Target, a WapI family immunity protein from Rossellomorea vietnamensis: MKLTMKDGKRKLEIEVIGRVHPDCQDYWDGNWVTSFLHVEIPGFQADFMADLRTDELLQFRDELKTMRDTLKGKAKLIHMEEAIQLEGVIDPLGMVWWKGRFCHPVGDGAVLTFDFNFDQTYLHGMIKDLNDILYEFPVIGKP

Starting design, a 72-residue minibinder: DHVLLRRAIYKLARKNGVPELKIGERNTYELKFDGKTYDVSLKKLEDDPPRVEADVKEGDKSILDFVFYLRN

Co-folded model of the target and the binder:
């Protein structure tokens, strides 16, 4: 299951592969998901595995929905271990300005920063991708 | 790669109320993990969401230094 962001020359993909602890029902242990992170930008490419969290993907999707519905504000993917960070801000003309950051390995790795921009019509595809991911990998348990 | 140790440190931080500390406040905690005893120094860096700096030692030996977010 993939989230894809693409603006002609740049592509970012988050592929969610499976639960790290498939038998766990605890919120803090059960919501880690093995994921593959990919970005292509002019002159650079990054590819690595990271453990993401379904609750963080859910929050990102919900913020994207609010941005789509109101055409205001920001949507953020903030990863607990800081392997990835995404922030999108919509402007008065309906363009969404994305800033992204990869760090690998977790803790003390190299950092790649990148930007995207595309109009608000691309928000639907992102929300659909996240809906598909969260259908297969729902948030389990309670904090 | 210290995946399981980091996961234990997240639980330690939550158990001890580290997300609720004042920005800049630093405390040291003892963690027993996988047969070893660690001194874990946790400093609150940011709010909304809380962000924490961890410095992990075994005796005088530095094992791991990293930063992480904890959601409320």
């Amino acid at each position: 299951m993939k989230l894809t962001m693409k603006d002609g020359k740049r592509k970012l993909e988050i592929e969610v592969i499976g639960r790290v602890h498939p038998d766990c029902q605890d919120y803090w242990d059960g919501n880690w998901v093995t994921s593959f992170l990919h970005v292509e930008i002019p002159g650079f490419q990054a590819d690595f595995m990271a453990d993401l969290r379904t609750d963080e993907l859910l929050q990102f999707r919900d913020e994207l929905k609010t941005m789509r519905d109101t055409l205001k504000g920001k949507a953020k993917l903030i990863h607990m271990e800081e392997a990835i960070q995404l922030e999108g801000v919509i402007d008065p003309l309906g363009m969404v300005w994305w800033k992204g950051r990869f760090c690998h390995p977790v803790g003390d790795g190299a950092v790649l920063t990148f930007d995207f921009n595309f109009d608000q019509t691309y928000l639907h595809g992102m929300i659909k991708d996240l809906n598909d991911i969260l259908y297969e990998f729902p948030v389990i348990g309670k904090p | 790669d210290h995946v399981l140790l980091r996961r234990a440190i997240y639980k330690l931080a939550r158990k001890n109320g580290v997300p609720e500390l004042k920005i800049g406040e630093r405390n040291t905690y003892e963690l027993k993990f996988d047969g070893k005893t660690y001194d874990v120094s946790l400093k609150k860096l940011e709010d909304d969401p809380p962000r924490v700096e961890a410095d992990v030692k075994e005796g005088d030996k530095s094992i791991l230094d990293f930063v992480f977010y904890l959601r409320n």

The target site comprised an aromatic patch (Y27, W28, W32), a loop running from I78 to E82, and nearby acidic residues including D26, D51, D55 and E56. The binder engaged it through helix 1, strands 3 and 4, and adjoining loops. All structures and binding effects described here, however plausible, were computed rather than measured. Mutations refer to the binder, and each mutant was compared with the parent sequence, the best design up to that point.

R14Y/V67Q replaced a helix 1 arginine resting on target W28 and a strand 4 valine that grazed target E82. Computed binding went up, and the mutant became the parent sequence. Y14 reached target P143 as well as W28, while Q67 stayed marginal. Binder F68 gained contact with target M80, and binder R6 lost its hold on E81 and V106. An aromatic ring plausibly suited the tryptophan and proline, although neither mutation was tested alone.

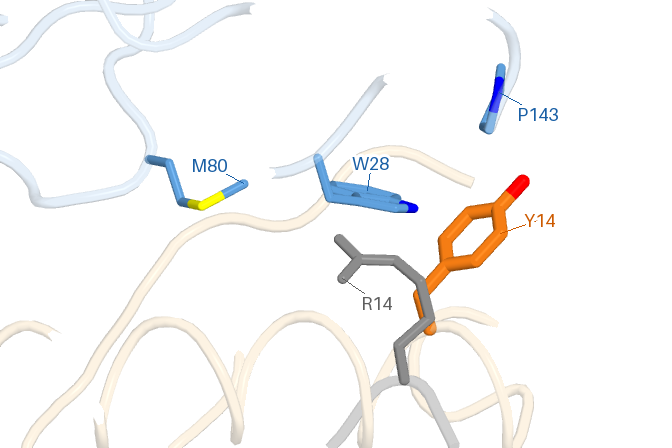
R14Y near target W28, M80 and P143, with the old side chain gray, the new one orange and target residues blue. In every panel, a dashed line is a polar contact in that particular model; the discussion ignores those that don't recur across predictions.

L4E/S62A altered helix 1 and strand 4 residues that made no stable contact with the target. The mutant ranked far worse. It bound in a different predicted pose, with neither new residue engaged. The contacts did not explain this, though losing a leucine may have disturbed the binder's own packing.

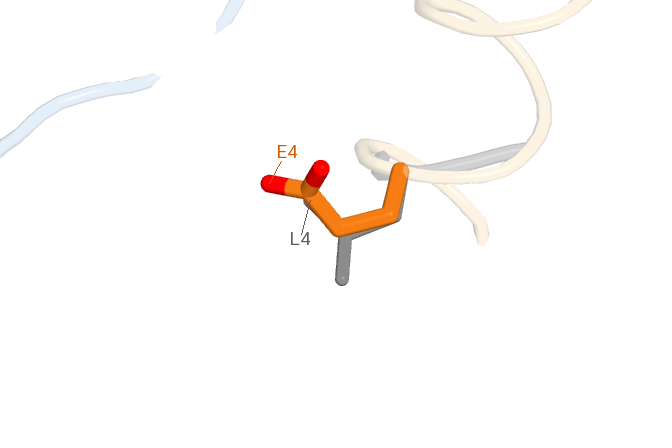
L4E, with the earlier binder superposed on the mutant pose and no target residue close enough to show.

F68L/Y69E/L70E changed the end of strand 4 and the next loop. F68 had touched target M80, L70 had touched W28, and Y69 had lain against I78 and E82 while pairing its backbone with M80. The mutations were predicted to weaken binding greatly, and no reliable pose emerged. Glutamates probably suited neither the hydrophobic contacts nor the acidic surroundings.

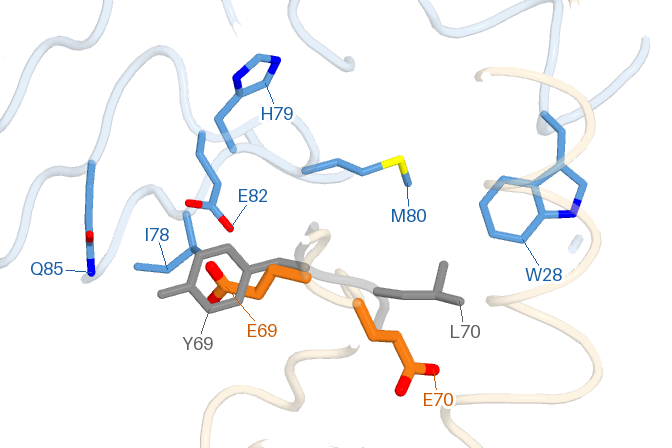
Y69E/L70E superposed on the parent pose, near target W28, I78, M80 and E82.

N16Q/Y69I/R71I exchanged a noncontacting helix 1 asparagine, the tyrosine on target I78 and E82, and a loop arginine hydrogen-bonded to target Q59. Computed binding went down. I69 kept the backbone pairing but missed I78, I71 lay against E56 and Q59 without a hydrogen bond, and binder F68 and L70 lost their contacts. Removing a positive charge beside acidic residues may have contributed.

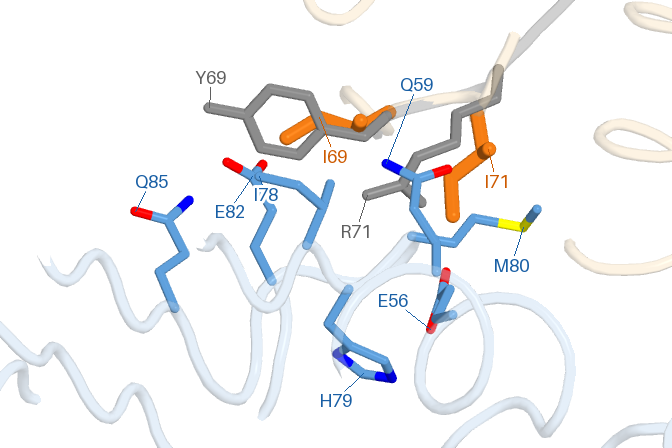
Y69I/R71I near target E56, Q59, I78, M80 and E82.

Y10M/Y69I/L70F combined the same strand 4 substitution with changes to Y10, which lay against target W32, M80 and E81 and hydrogen-bonded to E81, and to L70, which touched W28. This mutant was expected to enhance affinity and became the parent sequence. M10 kept the packing without the hydrogen bond, I69 contacted target I78, H79, M80 and E82, and F70 settled on M80. Binder K11 switched its salt bridge from D29 to D26, and binder R71 reached Y27 and I78. Hydrophobic enclosure of M80 probably helped, but the two outcomes with Y69I showed that context mattered.

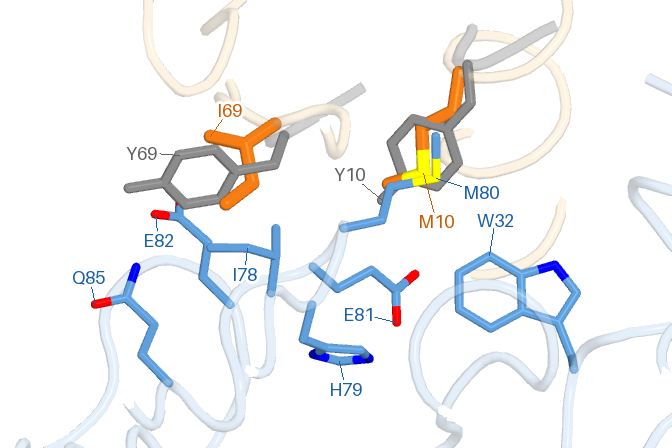
Y10M/Y69I near target W32 and the loop from I78 to E82.

R51F/F68L/R71N replaced the phenylalanine on target M80 and two arginines. Binder R51, in strand 3, had formed a salt bridge with E82, and R71 had formed one with D55 alongside hydrogen bonds to Y27 and Q59. Computed binding fell sharply. F51 only brushed E82, N71 retained just the Q59 bond, and L68 still touched M80. Lost charge pairing was a likely cost, inseparable here from that of F68L.

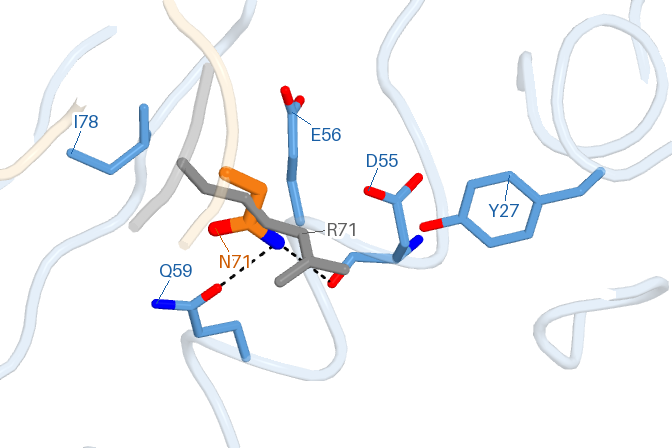
R71N near target Y27, D55, E56, Q59 and I78.

In R6H/F68L/N72Y, the original residues had respectively grazed target V106, rested on M80 and made a backbone hydrogen bond to Q59. The mutant ranked far worse. H6 made no lasting contact and Y72 lost the hydrogen bond. As in the preceding mutant, binder M10 shifted from target E81 toward W28 and binder I69 lost H79, suggesting that the shared F68L unsettled neighboring contacts.

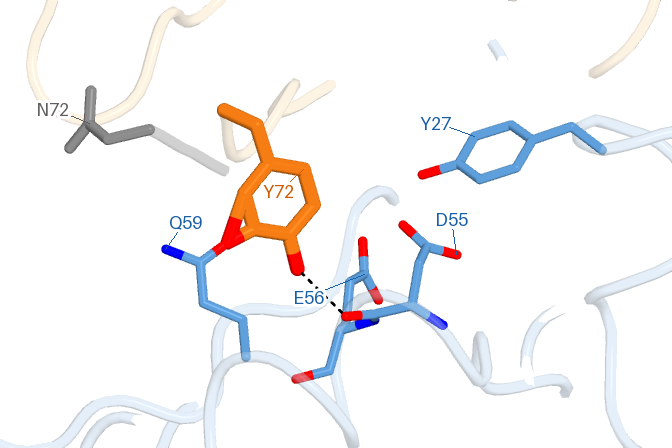
N72Y near target Y27, D55, E56 and Q59.

K11I/F68L paired that change beside target M80 with removal of the helix 1 lysine that bridged to D26 and lay against W28. A large reduction in affinity was expected. I11 kept only the W28 contact, binder M10 shifted again, and binder I69 lost packing on H79 and M80. The recurring pattern implicated the smaller residue at position 68, although the lost salt bridge may also have mattered.

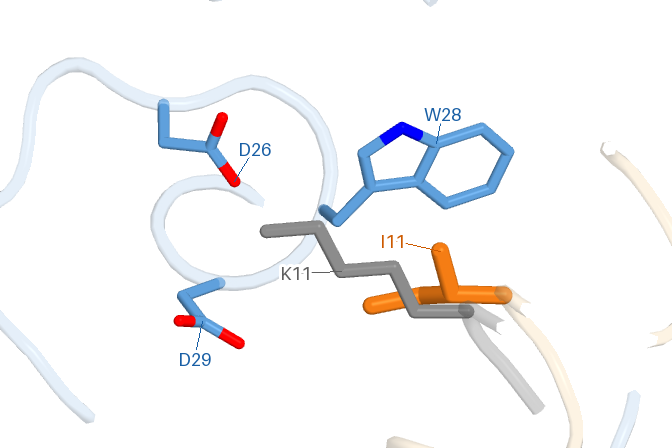
K11I near target D26, W28 and D29.

M10S/I69D/F70L altered three hydrophobic residues that converged on target M80. Binding was predicted to weaken substantially. S10 no longer reached target W32 or E81, D69 and L70 made only glancing contacts, and the backbone pairing disappeared. Smaller side chains presumably left M80 poorly covered, while aspartate brought a negative charge near target E82.

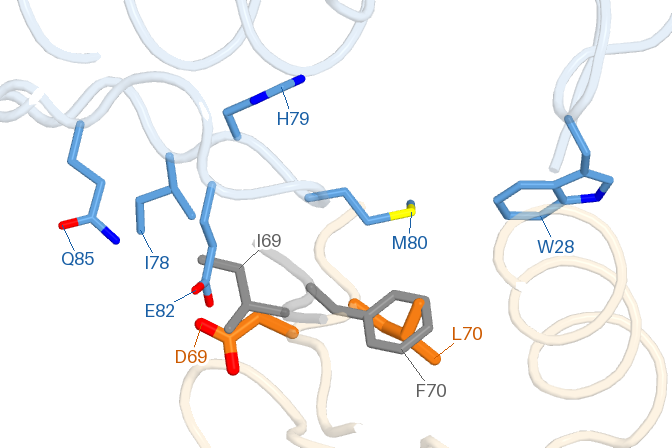
I69D/F70L near target W28, I78, M80 and E82.

V3E/M10Y/I69Y changed a noncontacting helix 1 valine and restored the starting tyrosines in place of two residues packed around target M80. The mutant ranked far worse and could not be placed with confidence. Both tyrosines had been accommodated earlier, so the cause may have been V3E or crowding with binder F70.

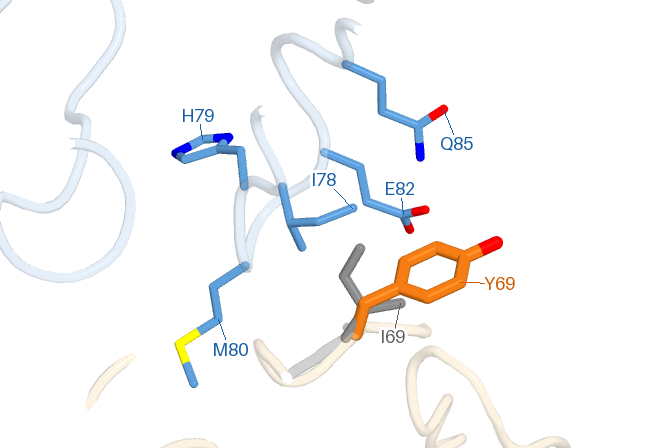
I69Y superposed on the parent pose, near target I78, H79, M80, E82 and Q85.

R7L/K11Y removed two positive charges from helix 1. R7 had lain against target W32 and bridged to D51 and E81, while K11 had contacted D26 and W28. Computed binding dropped steeply, leaving no dependable pose. These salt bridges probably anchored the helix, a role that neutral side chains could not fill.

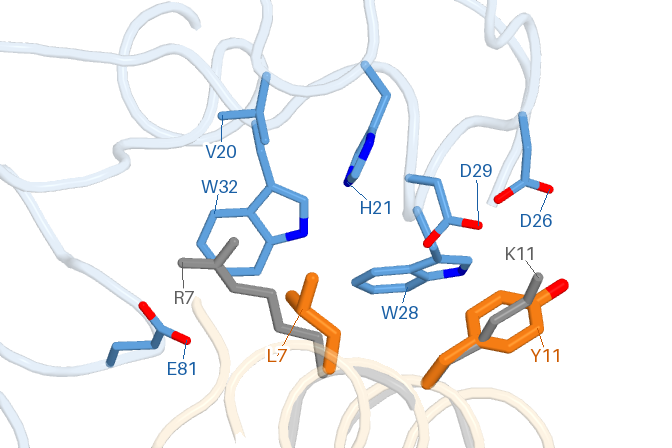
R7L/K11Y superposed on the parent pose, near target D26, W28, D29, W32 and E81.

R6S/F70Y shortened an arginine that grazed target V106 and added a hydroxyl to the ring on target M80. Computed binding was essentially unchanged, and the parent sequence was kept. S6 brushed E81, and Y70 touched both W28 and M80. Position 6 appeared peripheral, and either ring seemed adequate at position 70.

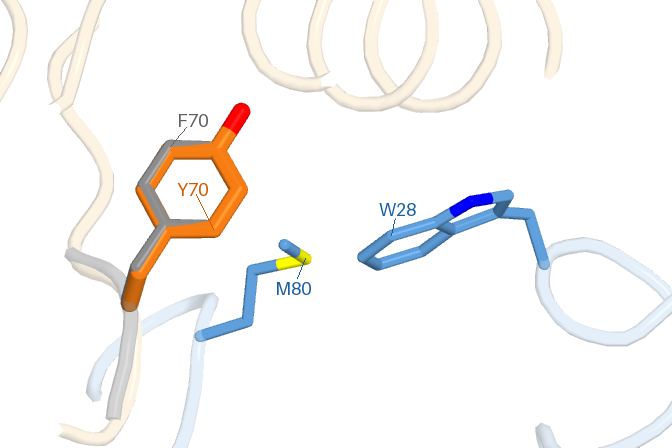
F70Y near target W28 and M80.

M10K/I69R placed positive charges where methionine had touched target W32, M80 and E81 and isoleucine had lain along the target loop. The mutations were expected to reduce affinity. K10 gained a salt bridge to E81 but lost W32, and R69 kept the backbone pairing but lost packing on I78, H79 and M80. Even on this acidic site, added charge apparently did not compensate for hydrophobic contact.

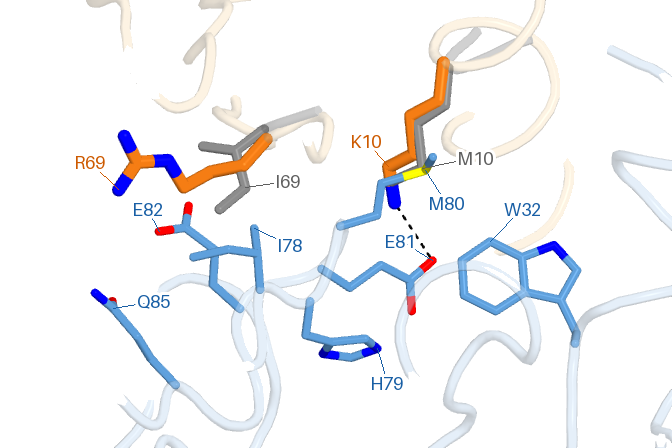
M10K/I69R near target W32, I78, M80, E81 and E82.

Y14D/F70Y changed the tyrosine on target W28 and P143 and the phenylalanine on M80. The mutant ranked about level with the parent sequence, which was retained. D14 lost P143 but hydrogen-bonded to W28, Y70 again reached W28, and binder K11 gained a salt bridge to D29. These gains may have offset the lost ring, which was evidently dispensable in this combination.

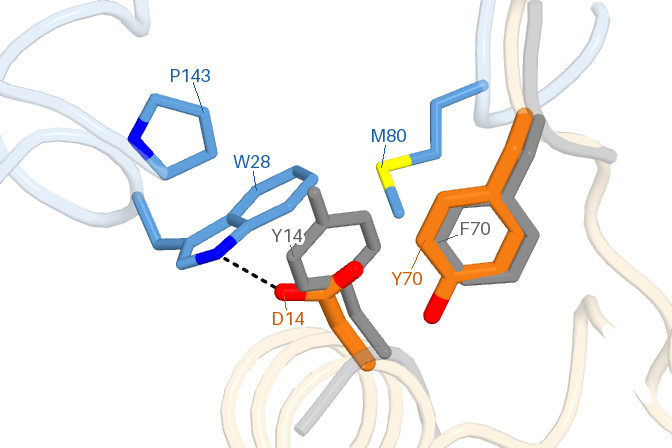
Y14D/F70Y near target W28, M80 and P143.

Y14L/F68M substituted nonaromatic side chains for rings on target W28 and P143 and on M80, respectively. Computed binding went down. L14 touched only W28, M68 scarcely reached M80, and binder I69 traded H79 for Q85. Because losing P143 had just been tolerated, position 68 was the likelier cause, though leucine also lacked the hydrogen bond made by D14.

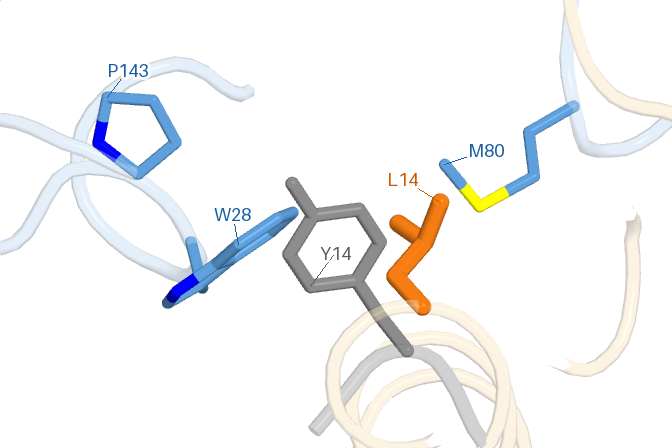
Y14L near target W28, M80 and P143.

M10W/Y14F/F68I enlarged the methionine between target W32, M80 and E81, removed the hydroxyl from the ring on W28 and P143, and replaced the ring on M80. The mutant ranked worse. W10 added target W28 and R53 but lost E81, while F14 and I68 preserved their contacts. Binder K11 lost D26 and binder F70 lost M80, so the bulky tryptophan or the change at position 68 may have displaced neighbors.

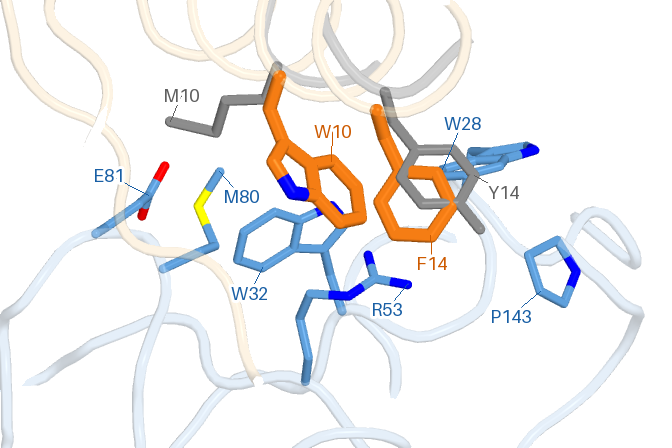
M10W/Y14F near target W28, W32, R53, M80, E81 and P143.

R7L/I69F/N72A changed the arginine bridging target D51 and E81, the isoleucine along the target loop, and the asparagine whose backbone bonded to Q59. The mutations were predicted to weaken binding severely, and no credible pose was found. This repeated the result of the other R7L mutant and again pointed to the arginine, without excluding a poor fit of F69.

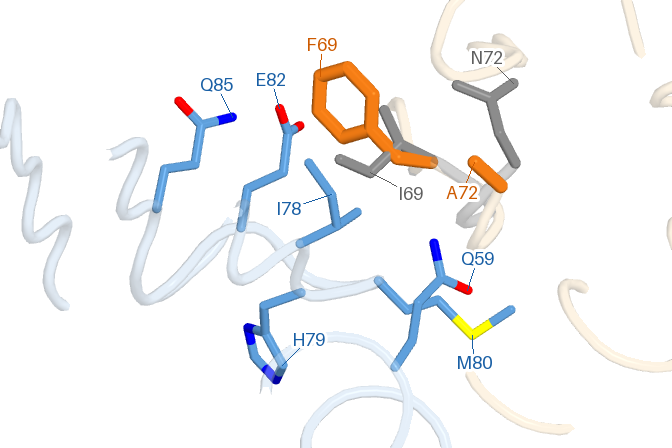
I69F/N72A superposed on the parent pose, near target Q59, I78, M80 and E82.

Y14F/R51Y modified the ring on target W28 and P143 and replaced the arginine paired with target E82. Computed binding declined. F14 kept both contacts, and Y51 packed against E82 with a hydrogen bond. Binder R71 lost Y27 and D55 while gaining target E63. A neutral hydrogen bond was probably a poor substitute for the salt bridge, although Y14F could have contributed.

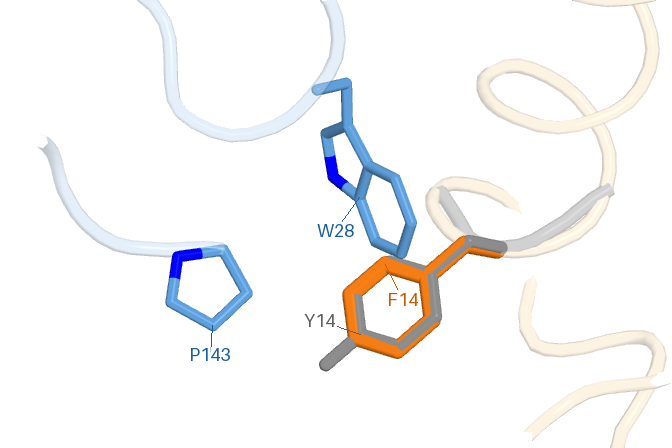
Y14F near target W28 and P143.

The best design carried Y10M/R14Y/V67Q/Y69I/L70F, ranked far better than the starting design and had a confidently predicted interface.

Final sequence: DHVLLRRAIMKLAYKNGVPELKIGERNTYELKFDGKTYDVSLKKLEDDPPRVEADVKEGDKSILDFQFIFRN

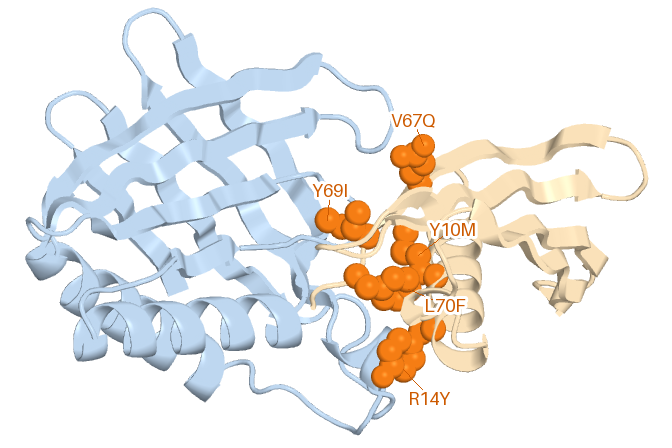
The final complex, with the target pale blue, the binder pale orange and side chains that differ from the start as orange spheres.

Overall, the predictions favored a hydrophobic cluster around target M80, ringed by positive charges, although no mutation was tested alone. The preferred cluster had methionine at binder position 10, phenylalanine at 68, isoleucine at 69 with its backbone paired to M80, and phenylalanine or tyrosine at 70. Around it, binder R7 paired with target D51 and E81, K11 with D26, R51 with E82, and R71 with D55 while also bonding to Y27 and Q59. Tyrosine at position 14 suited target W28 and P143, but this position, like position 6, allowed some latitude. The predictions disfavored mutants that neutralized those basic residues, replaced F68, put charge at position 10 or 69, or introduced glutamate at position 3 or 4.